Designing a minibinder against a universal stress protein

Target, universal stress protein: MPTEHRRILVAIDGSHASDRALDEAIGLARLSHAELHIIHVLDDLSISMAFNPYAGYYTGELISQLRQDGAQLLARAAARASAAGAVVQTALYDDLGLPVRERILEIARSWPADLIVMGTHGRRGVDRALLGSCAEGVVRAASVPVLLVRAA

Starting binder: SDDDYDLAMYYKDLLLVELDAKESQFTLWVPDPDGEHLQAMEFPDDASAEEILEEVREYLEERGFEEEEIEEILRRFAEAVRILLRIFRRRRR

Here is the predicted structure of the unmutated complex.
Amino acid sequence: MPTEHRRILVAIDGSHASDRALDEAIGLARLSHAELHIIHVLDDLSISMAFNPYAGYYTGELISQLRQDGAQLLARAAARASAAGAVVQTALYDDLGLPVRERILEIARSWPADLIVMGTHGRRGVDRALLGSCAEGVVRAASVPVLLVRAA
Amino acid sequence: SDDDYDLAMYYKDLLLVELDAKESQFTLWVPDPDGEHLQAMEFPDDASAEEILEEVREYLEERGFEEEEIEEILRRFAEAVRILLRIFRRRRR
Repeated sequence: MPTEHRRILVAIDGSHASDRALDEAIGLARLSHAELHIIHVLDDLSISMAFNPYAGYYTGELISQLRQDGAQLLARAAARASAAGAVVQTALYDDLGLPVRERILEIARSWPADLIVMGTHGRRGVDRALLGSCAEGVVRAASVPVLLVRAA
Repeated sequence: SDDDYDLAMYYKDLLLVELDAKESQFTLWVPDPDGEHLQAMEFPDDASAEEILEEVREYLEERGFEEEEIEEILRRFAEAVRILLRIFRRRRR
């Protein structure tokens, strides 16, 4: 594995853990003079909340609101990274029905990333049962190091 | 404190290093040659990367790992330990 990380991928979702993960990714990008790629992926749960049970389909207005919320989240993250002096780009992914972990892994391979940074829930130790399912899936399948910021 | 989180570095499905910001200590999860488990080695956060890696080397030598295996294991840990030490030292400033 490389001695310095030049391309850091960080996935955020607005949670406290992902916010701390962004702080760590920004700091590492500055120390390593690395490029930071900040992404947000709409997940199946968010899409399910946009489902209209009375009409039997997803409403365009709810989907648009999710996209706007994600864009605002990314804009704030980019502003933080730029203010700290990091070289940053962002992207929003709204591929309905794809697991978030799979999108993260695909981007890590195609960009490519040298390091994935993400927030999750979890406790110390080797016990994987307390890790969030997205983080667990990314850790299991990633071909690069994964730095997890775990909130209790 | 506003540091209510741990850091953990994984590589290829293995937990390598953890940092507990509250306790200011590192935990390295070092392979056990006779078992199916990883063994915890704990270090204070003021230990240098060199000190940490040398203790891991001695541990692996005592457990009978071959020199080439030891170098591969140490290579994985070296990157993770250096990253987490940089994060911790930055936050202490």

Every structure and binding effect described here was computed, and none was measured.

The first round gave the binder glutamate in place of Asp3, leucine in place of Arg86 and histidine in place of Arg90. Predicted affinity improved, and this became the working design. On the binder's second helix, position 86 moved from the target's Leu31 to Leu28, while position 90 traded a salt bridge with the target's Glu24 for contact with Leu31. Less charged side chains may have suited this leucine patch. Position 3 had no lasting contact either way.

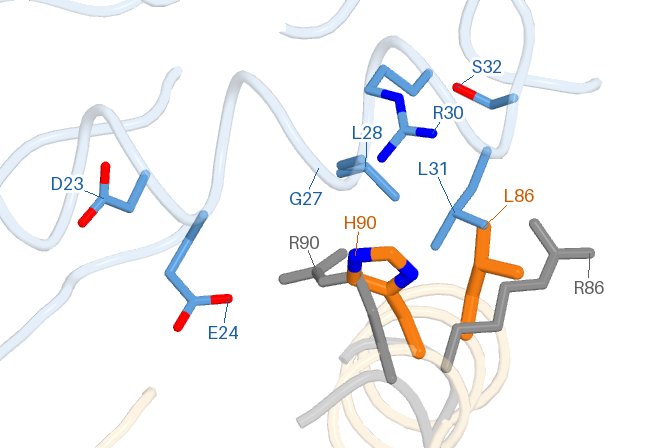
Leucine in place of Arg86 and histidine in place of Arg90 near the target's Glu24, Leu28 and Leu31, with old side chains gray, new ones orange and target residues blue. These views use one predicted model apiece and draw its polar contacts as dashes; the text counts only contacts that most of the models share.

Next came asparagine in place of Leu14, phenylalanine in place of Glu79 and glutamine in place of Arg91. On this prediction binding was stronger, and all three swaps were kept. Glu79 had reached only the target's His5, whereas the phenylalanine ring also lay against Met1, Pro2, Thr3 and Pro145, a plausible source of the gain. Gln91 held the target's Glu24 by a hydrogen bond instead of a salt bridge, and position 14 stayed off the interface.

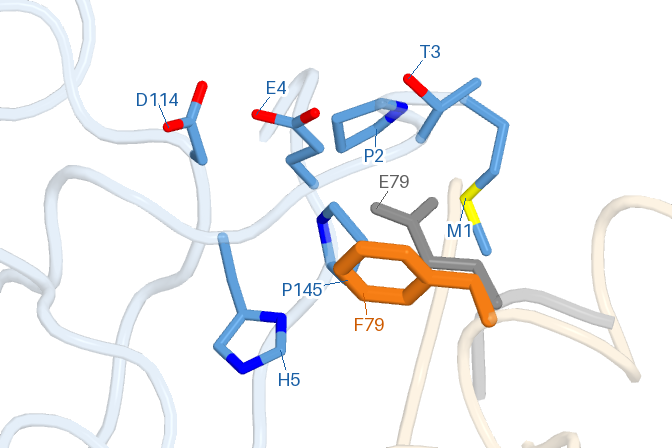
Phenylalanine in place of Glu79, with the target's Met1, Pro2, His5 and Pro145.

With proline in place of Leu7, serine in place of Glu66 and alanine in place of Arg76, the computed outcome against the working design was a large loss. No reliable complex emerged. Leu7 had rested on the target's Val149, and Arg76 on its Met1. Proline lacks a backbone NH and may have distorted the binder's first strand, which paired with the target's sheet.

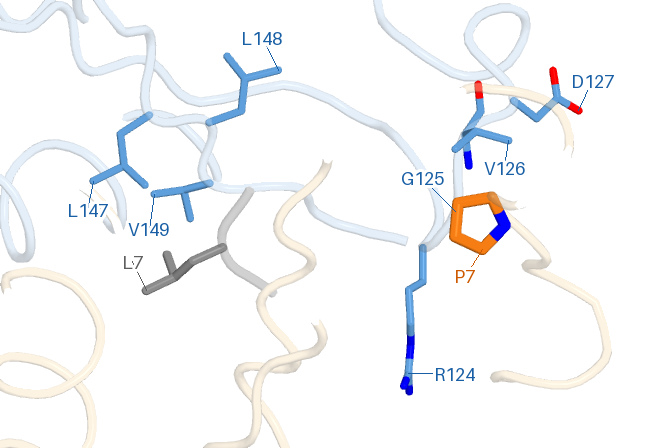
Proline in place of Leu7, overlaid on the earlier pose near the target's Leu147 and Val149.

Given tryptophan in place of Tyr5, valine in place of Leu16 and tyrosine in place of Phe79, the design ended up a much weaker predicted binder. The pose shifted. Position 5 left the target's Arg20 and Val149 for Thr120, Leu148 and Arg150, and Tyr79 kept only the target's Pro145. Either aromatic swap could have unsettled the fit; position 16 had hardly been involved.

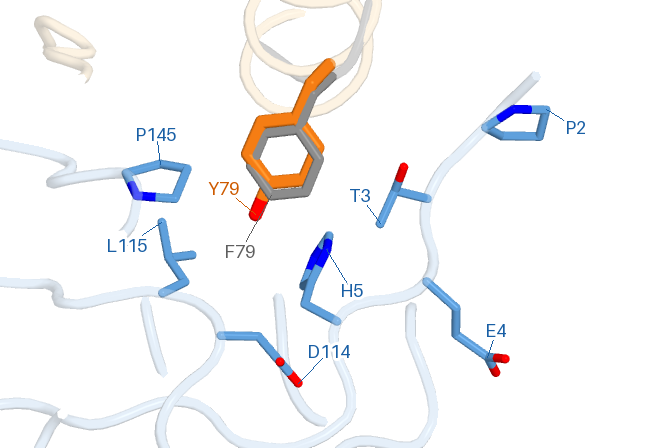
Tyrosine in place of Phe79, with the target's Pro2, His5 and Pro145.

Swapped into the working design, arginine in place of Met9, arginine in place of Lys12 and leucine in place of Asp13 severely impaired modelled binding. The binder could not be placed with confidence. Arg9 brought charge to where methionine had covered the target's Leu115 and Leu147, and Leu13 could not replace the aspartate's salt bridge with the target's Arg128.

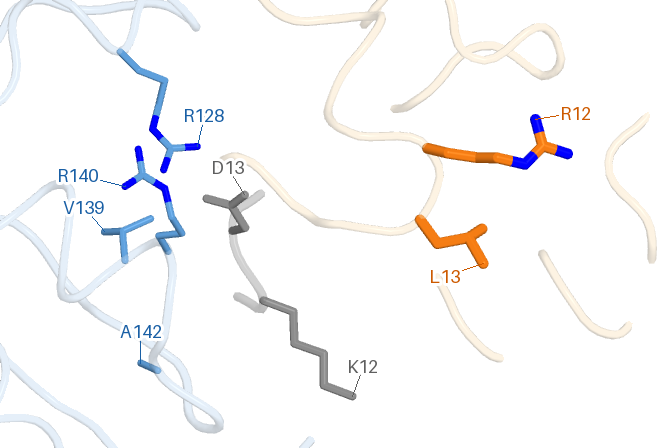
Arginine in place of Lys12 and leucine in place of Asp13, overlaid on the earlier pose near the target's Arg128 and Arg140.

For tyrosine in place of Asp4, histidine in place of Leu15 and aspartate in place of Ile83, predicted affinity was badly compromised. The binder took a different pose, with Tyr4 against the target's Arg123 and Arg150 and position 15 no longer on its Val126. Asp83 found a salt bridge with the target's Arg6, but a charge beside the target's Leu28 may have been costly.

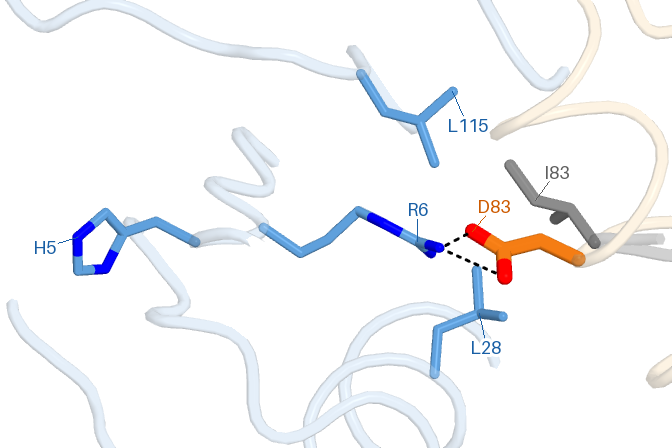
Aspartate in place of Ile83, with the target's His5, Arg6 and Leu28.

Another round tried leucine in place of Ala8, histidine in place of Glu23 and valine in place of Gln25. On this prediction binding was about the same, so the working design stood. Leu8 kept its backbone hydrogen bond to the target's Leu148 and added side-chain contact there. Position 23 lost its salt bridge to the target's Arg124, but the binder's Asp6 formed one, perhaps compensating.

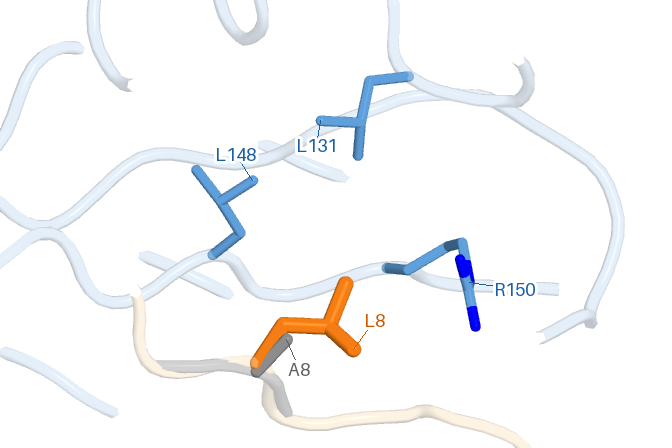
Leucine in place of Ala8, with the target's Leu131, Leu148 and Arg150.

The computed outcome for lysine in place of Leu38, valine in place of Leu84 and phenylalanine in place of Leu86 was a large loss. Local contacts did not explain it: Phe86 reached both Leu28 and Leu31 of the target, and the other two positions had been marginal. Farther away, the binder's Tyr5 and Ala8 lost the target's Val149 and Arg150, respectively.

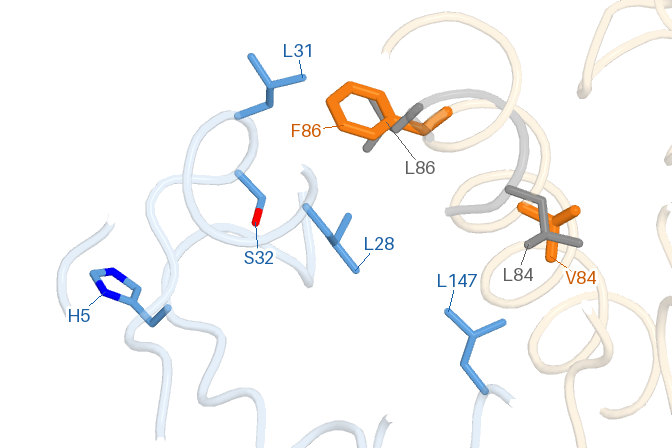
Phenylalanine in place of Leu86 and valine in place of Leu84, with the target's Leu28, Leu31 and Leu147.

With leucine in place of Met9, tryptophan in place of Glu18 and methionine in place of His90, the design became a far weaker binder in the model. Leu9 still touched the target's Leu147 but missed Leu115. Trp18 lay on the target's Gly125 and Val126, giving up a hydrogen bond to Gly125 and a salt bridge with Arg150. Met90 lost a hydrogen bond to the target's Arg30. Any of these losses could have mattered.

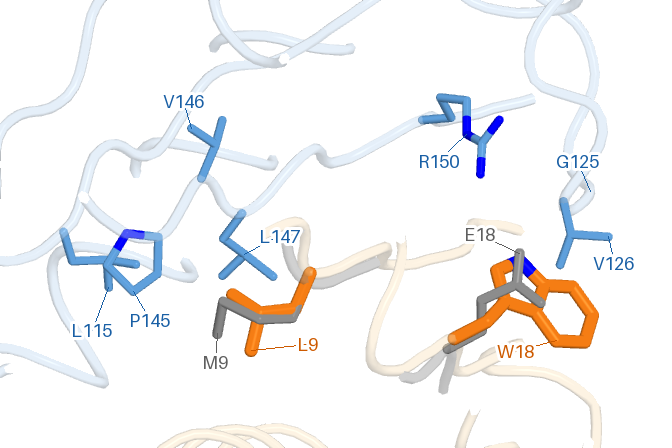
Tryptophan in place of Glu18 and leucine in place of Met9, with the target's Leu115, Gly125, Leu147 and Arg150.

Introducing methionine in place of Tyr10, leucine in place of Glu18 and arginine in place of Glu23 greatly impaired predicted binding, leaving no trustworthy pose. The round removed a ring from the target's Val139 and Leu148, along with two acids that had faced its Arg124 and Arg150. Arg23 may also have been repelled by that basic patch.

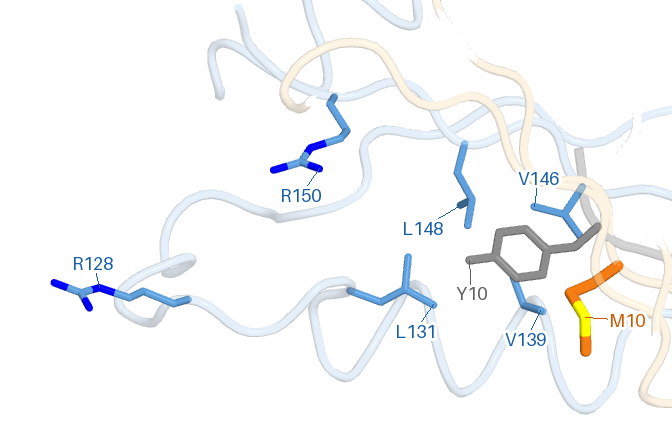
Methionine in place of Tyr10, with the target's Val139, Val146 and Leu148.

Under tryptophan in place of Leu7, glycine in place of Glu18 and glutamine in place of Arg75, expected affinity fell sharply. Trp7 kept the target's Val149 and added a hydrogen bond to Glu24, but the nearby binder residue Tyr5 lost the target's Arg20 and Val149, possibly through crowding. Gly18 retained none of the glutamate's contacts, and position 75 had been peripheral.

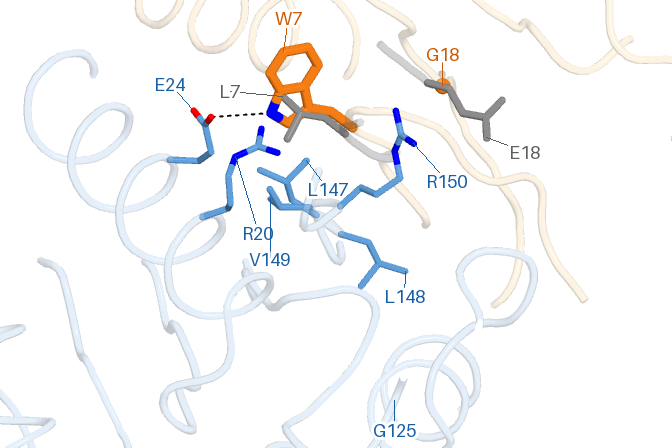
Tryptophan in place of Leu7 and glycine in place of Glu18, with the target's Glu24, Gly125, Val149 and Arg150.

The following round used tryptophan in place of Tyr5, methionine in place of Ala8 and phenylalanine in place of Tyr10. On this prediction binding was far weaker. Phe10 reproduced the tyrosine's contacts, and Met8 kept its backbone bond while losing the target's Arg150. Trp5 only grazed that arginine and left the target's Arg20 and Val149. Having appeared in two large losses, it was a reasonable suspect.

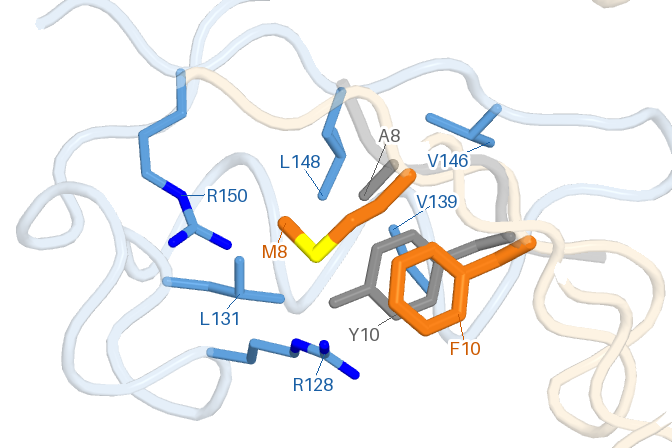
Phenylalanine in place of Tyr10 and methionine in place of Ala8, with the target's Val139, Leu148 and Arg150.

For phenylalanine in place of Asp4, tyrosine in place of Asp6 and asparagine in place of Trp29, the modelled outcome was a heavy loss, with no dependable complex. Asp6 had held the target's Arg150 by both backbone and salt bridge, and Trp29 had covered its Gly125 and Val126. The replacements lacked the charge and the bulk, respectively, for those roles.

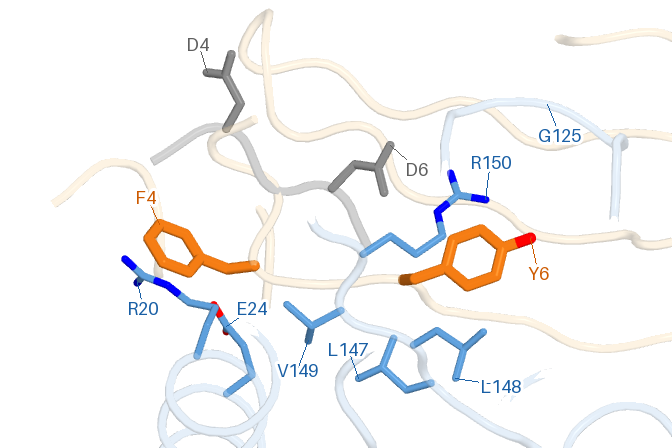
Tyrosine in place of Asp6 and phenylalanine in place of Asp4, overlaid on the earlier pose near the target's Val149 and Arg150.

Phenylalanine in place of Tyr11, tyrosine in place of Leu16 and tyrosine in place of Gln25 made a much weaker predicted binder whose placement was uncertain. Tyr11 had lain on the target's Val144 and Pro145 and hydrogen-bonded to the Met1 backbone. Losing its hydroxyl may have hurt, as may the added bulk at two positions that had scarcely met the target.

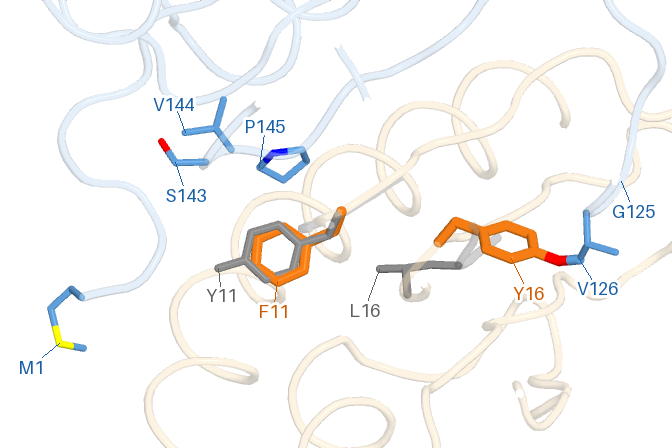
Phenylalanine in place of Tyr11 and tyrosine in place of Leu16, with the target's Met1, Val144 and Pro145.

Swapped in together, tyrosine in place of Leu7, asparagine in place of Met9 and tryptophan in place of Tyr10 strongly impaired computed binding. No pose was convincing. All three sat on the pairing strand, where the old residues had met the target's Val149, Leu115, Leu147, Val139 and Leu148. Short, polar asparagine seemed a poor match for that nonpolar surface, though its effect could not be separated.

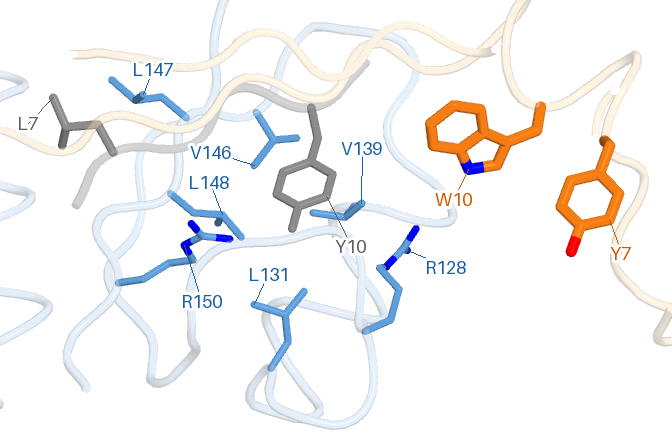
Tryptophan in place of Tyr10 and tyrosine in place of Leu7, overlaid on the earlier pose near the target's Val139, Leu147 and Leu148.

With lysine in place of Leu7, tryptophan in place of Arg75 and asparagine in place of Ile87, predicted affinity was severely compromised and the binding mode unresolved. Leu7 had touched the target's Val149 and Ile87 its Leu28, so polar replacements probably weakened hydrophobic packing on both strand and helix.

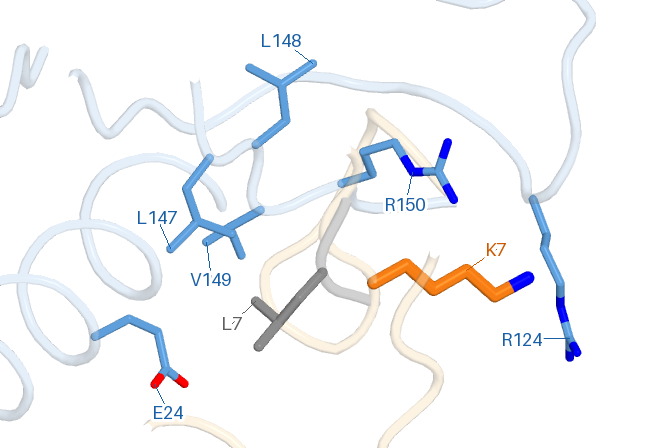
Lysine in place of Leu7, overlaid on the earlier pose near the target's Glu24, Leu147 and Val149.

Then came serine in place of Tyr5, glutamate in place of Tyr10 and glycine in place of Asp13. On this prediction binding was far weaker, without a credible pose. Two interface rings and the salt bridge to the target's Arg128 went at once, and Glu10 put charge where the target presented Val139 and Leu148.

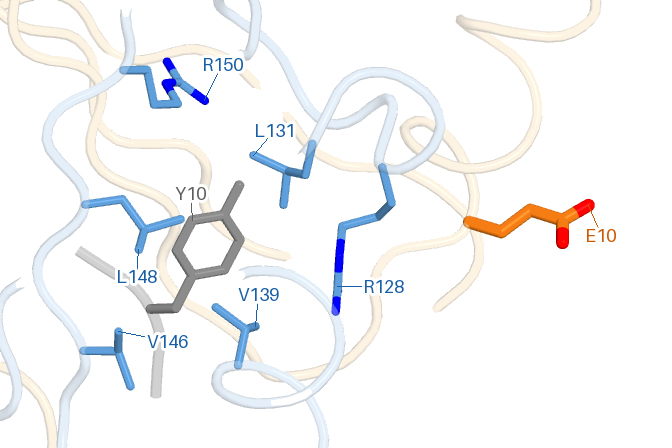
Glutamate in place of Tyr10, overlaid on the earlier pose near the target's Arg128, Val139 and Leu148.

The computed outcome for tryptophan in place of Tyr10, proline in place of Leu38 and threonine in place of Ile83 was a gain, and the swaps were kept. Trp10 preserved the tyrosine's contacts and extended to the target's Arg128 and Leu131. Thr83 stayed on the target's His5 and Leu28 and added a hydrogen bond to His5, while position 38 remained marginal. Either new interaction could have helped. Trp10 had also appeared in a large loss, which now pointed toward its companions there, Tyr7 and Asn9.

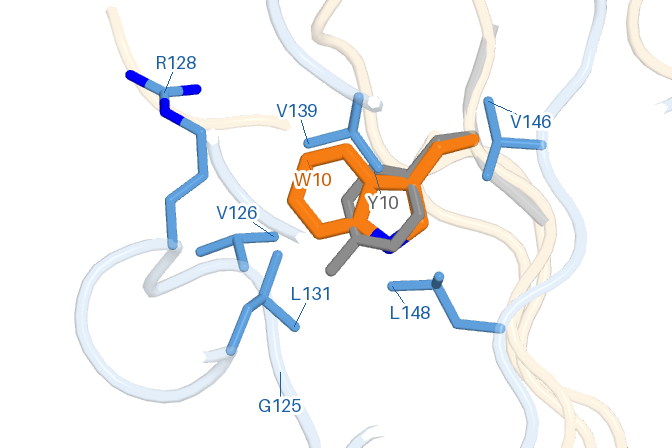
Tryptophan in place of Tyr10, with the target's Arg128, Leu131, Val139 and Leu148.

That design was the best overall, combining the swaps from the first, second and last rounds. It was predicted to bind far better than the start, with a confidently modelled interface.

Final binder: SDEDYDLAMWYKDNLLVELDAKESQFTLWVPDPDGEHPQAMEFPDDASAEEILEEVREYLEERGFEEEEIEEILRRFAFAVRTLLLIFRHQRR

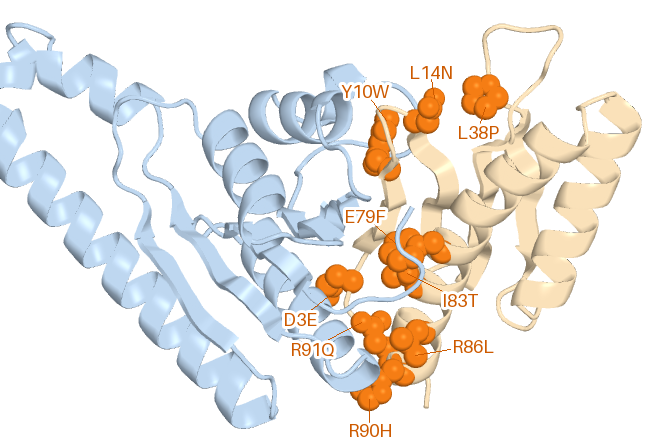
The final complex, with the target pale blue, the binder pale orange and side chains changed from the start as orange spheres.

No swap was tested alone, so preferences at single positions remained inferences. The predictions favored a binder strand paired with the target's Val146, Leu148 and Arg150, carrying leucine at 7, methionine at 9, a large aromatic at 10 (tryptophan in the best design) and tyrosines at 5 and 11. Around it they favored acids at binder positions 6, 13 and 18, near the target's Arg124, Arg128 and Arg150, with the binder's Leu15 and Trp29 over the target's Val126. On the binder's helix they favored phenylalanine at 79 against the target's N-terminus, and threonine at 83, leucine at 86, isoleucine at 87 and histidine at 90 along the target's His5, Leu28 and Leu31. The changes to avoid, on these predictions, were replacing Tyr5, Leu7 or Met9, removing those three acids, and putting charge against the target's hydrophobic patches.